Client: The target is a MerR-like DNA binding protein from Sulfitobacter mediterraneus: MLPHEQTYPSKEVAKATGVTAKFIQNCASRKLITGYESGEGKGRQREFTWENLMQIRLAASLIEIGVKTPADAFRAAVMFTHIGHDKNPGLGTPARKSAYPSHYREGDTYLFVAGDKHKVRIEPKASGEMYQLQQSLGRPKGYIALNVSKAFQSVCDNMDWKASDVLDAVYEGIDS

The starting minibinder is: MEEVFKQIFKSPDMQEFLDTTEKKPDLLYEDMRDEFIDVFSRVLDKALKGEITEEKVRESFQSFFNNFKRVKKFVEKNQ

Computed backbone of the complex, before any changes:
């Protein structure tokens, strides 16, 4: 059973992400978690999707490294957690499933944040790629770069999952 | 090659993209407009250098429009 095929109670989210149950409860009650419903129809226990879990992990990391408010951090993470993309054959961009990094064969996936702009990219290696990234961010004085491949790895480690096996399964049969 | 770009800009997908992102304020739509400019610039650069086929140009923009449709579905669901 893959991570996105199940739901997680708050205790499991806290285990997976390393954040406190209080942080999870506060973010849920403040409606910061995209697509999260309070669970009012099925009893009192909160149930989170994989997308919710990863958004909490990324938002926590963004706050830790300088994003001013939780609302900004949760919104910035949406481009990674709730939006995936097909490969782009002409540009050589690999496919990415929402709430997962690209397959590890592609290198590390990053989330870049500058003000209201957020971009998910494989680690830029050529100077032209960095130039285009900076243009896409509005040529800011500075930006945050979060390694979401390592955030995913830490979640897998906390859950005793082998991250490479998870990604192999997630991308099985996907032309990338 | 010039004809391929003209066809893309006149396509129903392009019209839907422009209509949606210009008329509906949303930060994700602003991100998609920035992404379009990036994709267009990079594909055009490759075309001017003779480094991309017409087939790959079409595929690159089709990939972008498919991605936009996912974003649109998400924005509409979460309004």
């Amino acid at each position: 059973m893959l991570p996105h095929e199940q739901t997680y109670p708050s205790k499991e989210v806290a285990k997976a992400t390393g954040v406190t149950a209080k942080f999870i409860q506060n973010c849920a009650s403040r409606k910061l978690i995209t697509g999260y419903e309070s669970g009012e129809g099925k009893g009192r226990q909160r149930e989170f999707t994989w997308e919710n879990l990863m958004q909490i992990r990324l938002a926590a990391s963004l706050i830790e490294i300088g994003v001013k408010t939780p609302a900004d951090a949760f919104r910035a993470a949406v481009m990674f957690t709730h939006i995936g993309h097909d490969k782009n054959p002409g540009l050589g961009t690999p496919a990415r499933k929402s709430a997962y990094p690209s397959h590890y064969r592609e290198g590390d996936t990053y989330l870049f944040v500058a003000g209201d702009k957020h971009k998910v990219r494989i680690e830029p290696k050529a100077s032209g790629e960095m130039y285009q990234l900076q243009q896409s961010l509005g040529r800011p004085k500075g930006y945050i770069a979060l390694n979401v491949s390592k955030a995913f790895q830490s979640v897998c480690d906390n859950m005793d999952w082998k991250a490479s096996d998870v990604l192999d399964a997630v991308y099985e049969g996907i032309d990338s | 090659m010039e004809e391929v770009f003209k066809q893309i800009f006149k396509s129903p997908d392009m019209q839907e993209f422009l209509d949606t992102t210009e008329k509906k304020p949303d930060l994700l739509y602003e991100d998609m407009r920035d992404e379009f400019i990036d994709v267009f610039s990079r594909v055009l650069d490759k075309a001017l250098k003779g480094e991309i086929t017409e087939e790959k140009v079409r595929e690159s923009f089709q990939s972008f429009f498919n991605n936009f449709k996912r974003v649109k579905k998400f924005v509409e669901k979460n309004q």

Consultant: Every structure and outcome here is a computed prediction, with nothing measured in an assay.

Client: What do N67R and R70H do in the first round?

Consultant: Predicted binding is essentially unchanged, so the starting design remains the parent sequence. Binder position 67 still touches target His85, but both swapped positions lose their bonds to target Asp86, which seem dispensable here.

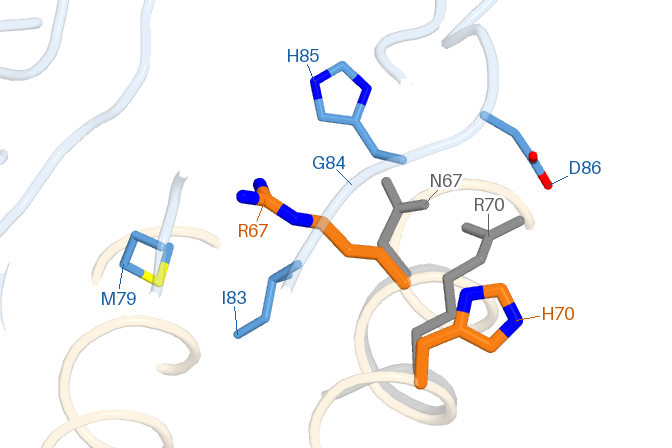
N67R and R70H near target His85 and Asp86, with old side chains gray, new ones orange and target residues blue. Throughout, dashed lines are the polar contacts of just the one model drawn; the text counts only contacts that most of the models share.

Client: What about D31A with S60Y?

Consultant: Computed binding goes down sharply, and the pair is dropped. Ala31 loses the hydrogen bonds Asp31 makes to target His118 and Lys119, while Tyr60 loses serine's bonds to target Asn88. The binder also sits differently, perhaps to accommodate the ring.

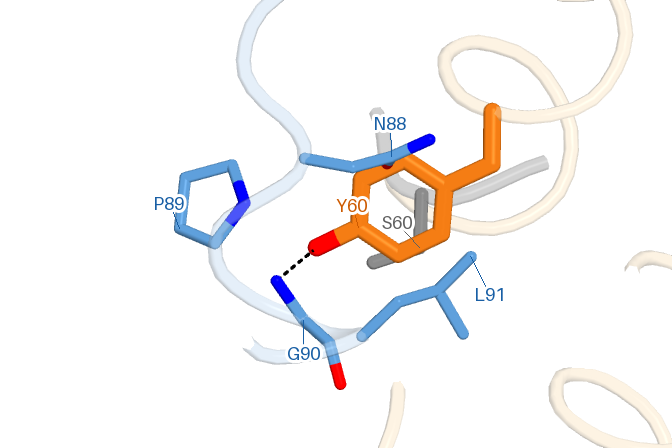
S60Y beside the target's Asn88 to Leu91.

Client: And K56E with V71A?

Consultant: Predicted binding is improved, making this the parent sequence. Glu56 only grazes the target's Pro89–Gly90 stretch, where lysine rests, and Ala71 keeps valine's contact with target Ile83. Elsewhere, binder Asp31 gains a salt bridge to target Arg75, and binder Met32 meets target Met79. A smaller residue at 71 may let the helices settle, but neither swap is tested alone.

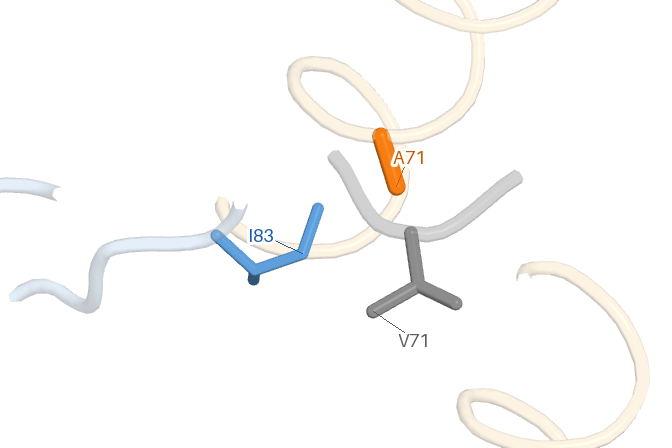
V71A next to target Ile83.

Client: Next round, E35K and E56K?

Consultant: Computed binding goes down, so neither is kept. Lys56 recovers contact with target Pro89, but position 35 loses its salt bridge to target Lys119. A positive charge probably suits that basic strand poorly.

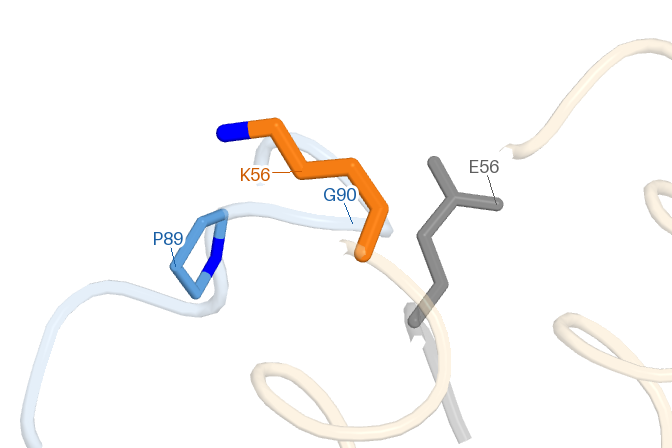
E56K by target Pro89 and Gly90.

Client: How do D38N and N67D fare?

Consultant: Predicted binding is reduced, and the parent sequence stands. Asn38 trades a salt bridge with target Arg121 for a hydrogen bond and loses target Ser136. Asp67 keeps asparagine's contacts but brings negative charge near target Asp86, a plausible source of repulsion.

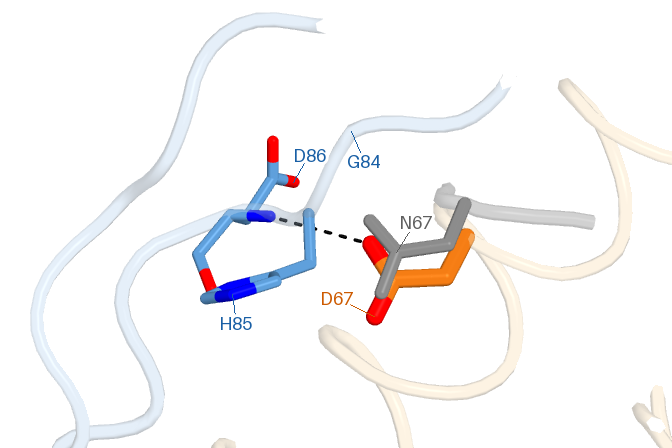
N67D alongside target Gly84, His85 and Asp86.

Client: Then D38L with E59G?

Consultant: Computed binding holds about level, and the pair is not adopted. Leu38 gives up target Lys119, Arg121 and Ser136 to lean against target Gln132, while Gly59 hardly reaches target Pro89. The acid at 38 is apparently replaceable, perhaps because leucine's packing compensates.

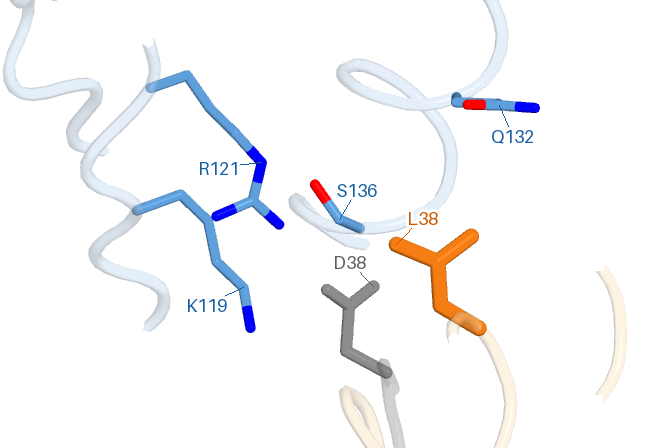
D38L among target Lys119, Arg121, Gln132 and Ser136.

Client: What comes of E35I and K46E?

Consultant: A large fall in predicted binding rules them out. Ile35 cannot form glutamate's salt bridge with target Lys119, and Glu46 loses lysine's contact with target Leu91. Either loss could matter.

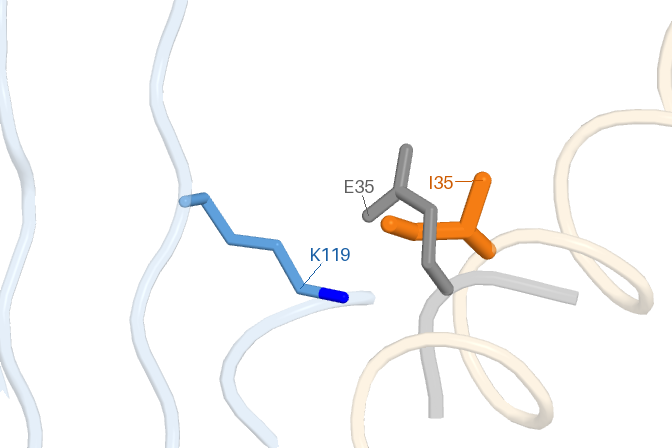
E35I near target Lys119.

Client: And I52A with A71Q?

Consultant: Computed binding goes down steeply, so both are discarded. Ala52, in a binder loop, no longer reaches target Gly90. Gln71 still touches target Ile83, but a longer, polar side chain may fit that hydrophobic spot badly.

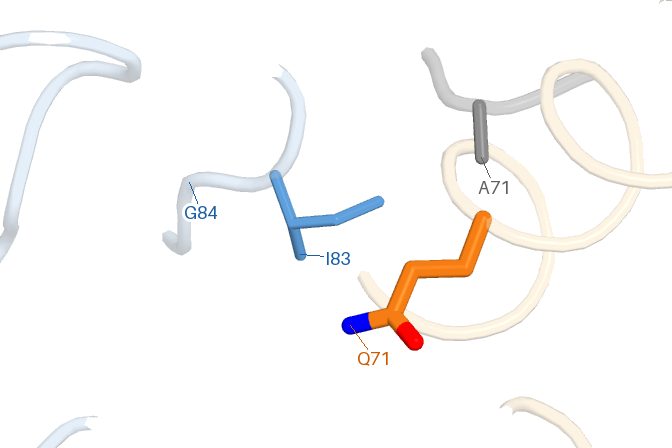
A71Q beside target Ile83 and Gly84.

Client: What happens with L28F and N66D?

Consultant: Predicted binding is about the same, and the parent sequence stays. Binder residue 28 exchanges one hydrophobic partner, target Ile83, for another, Val78. Asp66 loses asparagine's hydrogen bond to target Asp86, with little apparent net cost.

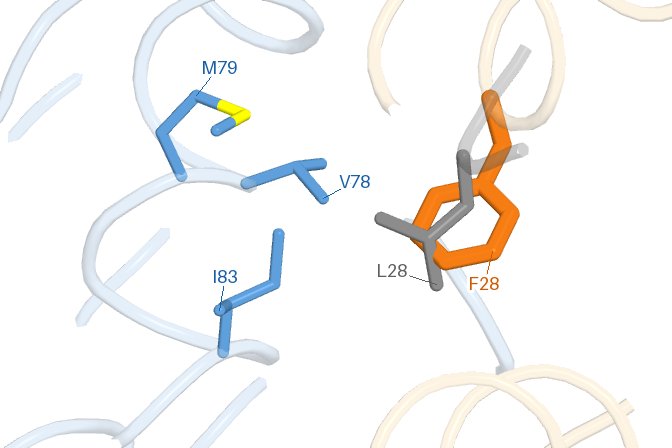
L28F near target Val78, Met79 and Ile83.

Client: How about E35R with D38S?

Consultant: Predicted binding is greatly reduced, and they are set aside. The binder loses salt bridges to target Lys119 and Arg121. Arg35 puts positive charge against that same Arg121, while Ser38 only brushes target Gln132. Removing both acids probably leaves this basic patch poorly matched.

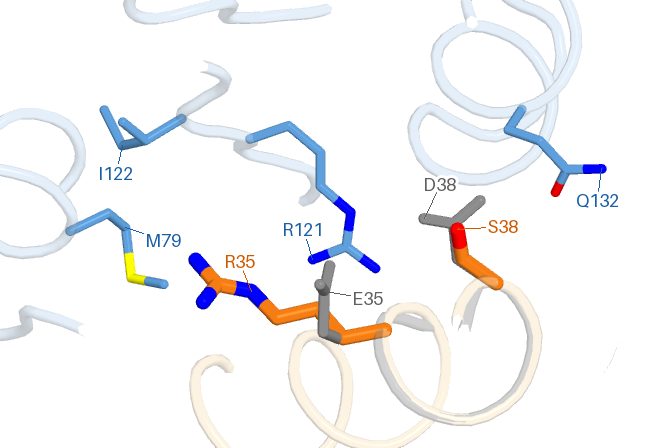
E35R and D38S near target Arg121 and Gln132, with the old binder laid onto the new pose.

Client: What does the round with L27E and N67R give?

Consultant: Computed binding goes up, and both enter the parent sequence. Glu27 keeps leucine's contacts with target Arg75 and adds a salt bridge. Arg67 trades a backbone hydrogen bond at target Asp86 for one at Ile83, despite the positive Arg96 nearby. N67R brings no gain in the first round, so Glu27 is the likelier contributor, though the background differs.

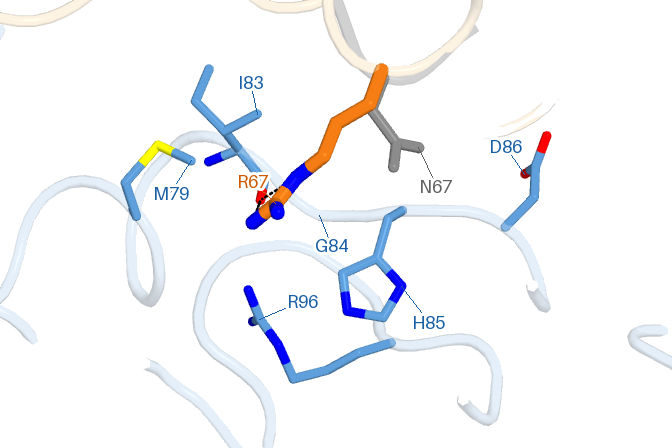
N67R by the target's Ile83 to Asp86 and Arg96.

Client: And D34F with S60N?

Consultant: Predicted binding drops a long way, so neither stays. Phe34 lies against target Lys117 and Ser136, where aspartate has only glancing contacts with the strand. Asn60 touches more of the target loop but loses serine's hydrogen bond to its Asn88. Added contact may not make up for a small side chain's precise fit.

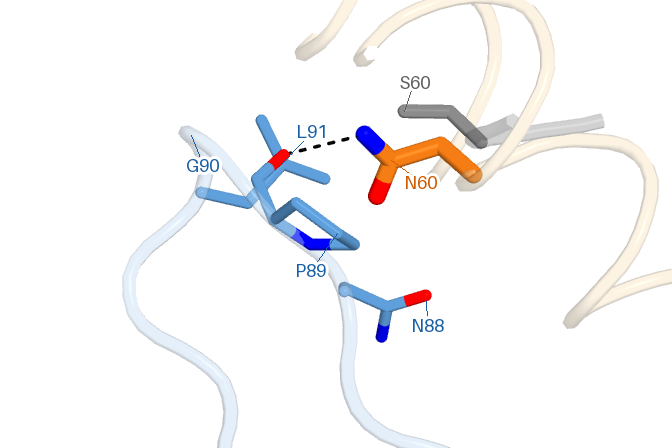
S60N against the target's Asn88 to Leu91.

Client: What of D31W with S60Y?

Consultant: Computed binding goes down heavily, leaving the parent sequence as it is. Trp31 retains target Met79 and His118 but forfeits the salt bridge to Arg75. Tyr60 again lacks the hydrogen bond to target Asn88. Both changes could contribute.

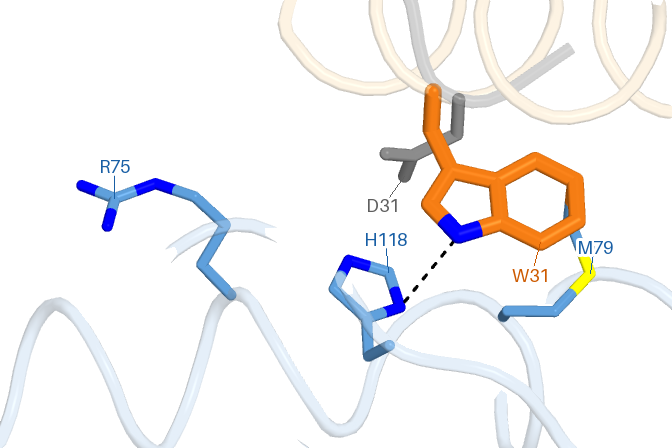
D31W among target Arg75, Met79 and His118.

Client: Next, R42A and E56K?

Consultant: Predicted binding is improved, and this becomes the parent sequence. Ala42 still touches target Leu91 but removes a positive charge near target Arg121, which now forms a salt bridge with binder Glu35. Lys56 moves that position's contact from target Gly90 to Pro89. Relieved repulsion is a reasonable explanation, though the swaps are not separated.

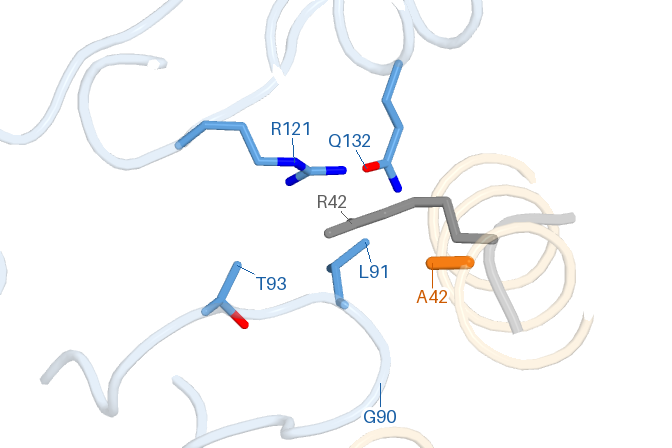
R42A near target Leu91, Arg121 and Gln132.

Client: How do L28N and D31G turn out?

Consultant: Computed binding goes down, and they are not carried forward. Asn28 loses most of leucine's hydrophobic contact with target Met79 and Ile83. Gly31 gives up target Arg75, Met79 and His118, and glycine may also loosen the binder's helix.

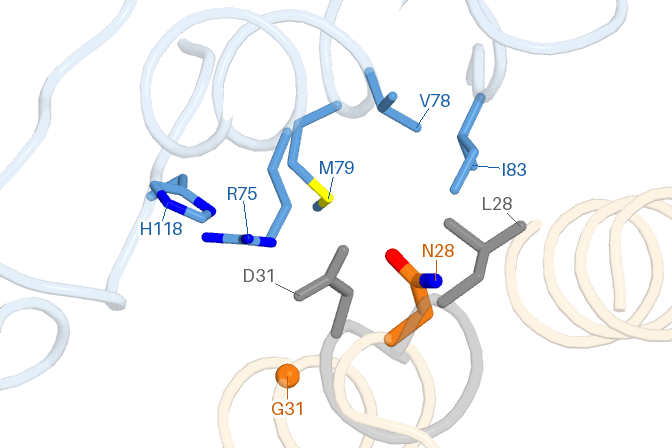
L28N and D31G near target Arg75, Met79, Ile83 and His118.

Client: And E59Y with R67H?

Consultant: Predicted binding is practically unchanged, so the parent sequence stands. Tyr59 rests on target Pro89 as glutamate does. His67 keeps target His85 but loses Ile83, suggesting that arginine's extra contacts are not essential.

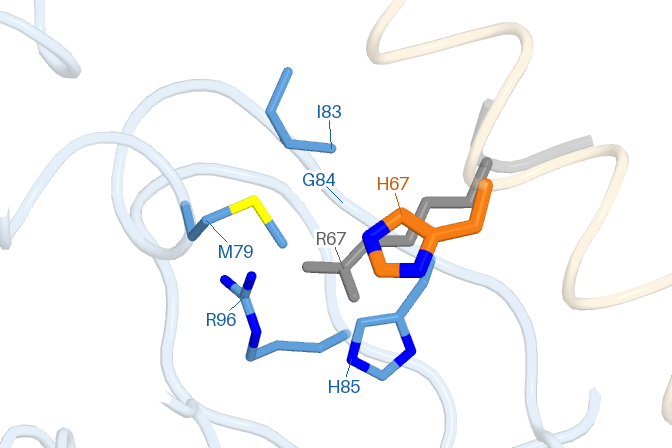
R67H near target Ile83, His85 and Arg96.

Client: Which design is best overall?

Consultant: The one carrying L27E, R42A, N67R and V71A, with position 56 back to lysine. Its predicted binding is greatly improved over the start, and its interface is modelled with confidence. Its sequence is: MEEVFKQIFKSPDMQEFLDTTEKKPDELYEDMRDEFIDVFSAVLDKALKGEITEEKVRESFQSFFNRFKRAKKFVEKNQ

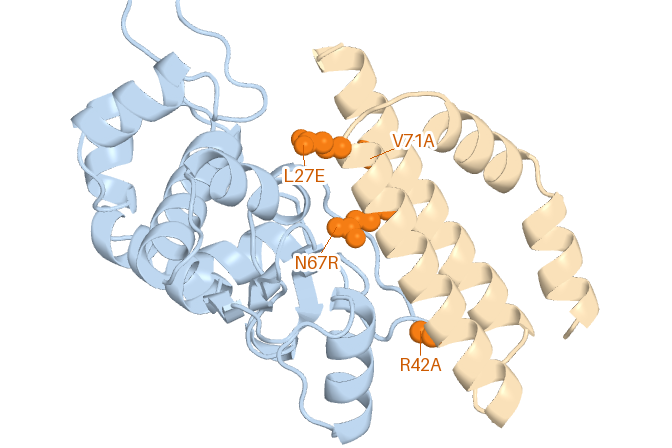
The whole final complex, with the target pale blue, the binder pale orange and side chains that differ from the start as orange spheres.

Client: So what does this target want from a binder?

Consultant: The predictions favor an acidic face on the binder's third helix: Glu27 and Asp31 toward target Arg75, and Glu35 toward target Lys119 and Arg121. Asp38 joins in, although leucine is tolerated there. Binder Leu28 and Met32 supply hydrophobic contact around target Met79, and small, neutral Ala42 suits the spot between target Leu91 and Arg121.

On the fourth helix, they favor Ser60 hydrogen bonding to target Asn88 and a compact, nonpolar residue at 71 against target Ile83. Binder positions 59 and 67 look more permissive.

The changes to avoid are replacing Asp31 or Glu35, adding positive charge near target Arg121, enlarging Ser60, and probably placing an acid at 67 or a long polar residue at 71. Since the swaps all come in pairs, each of these preferences remains an inference.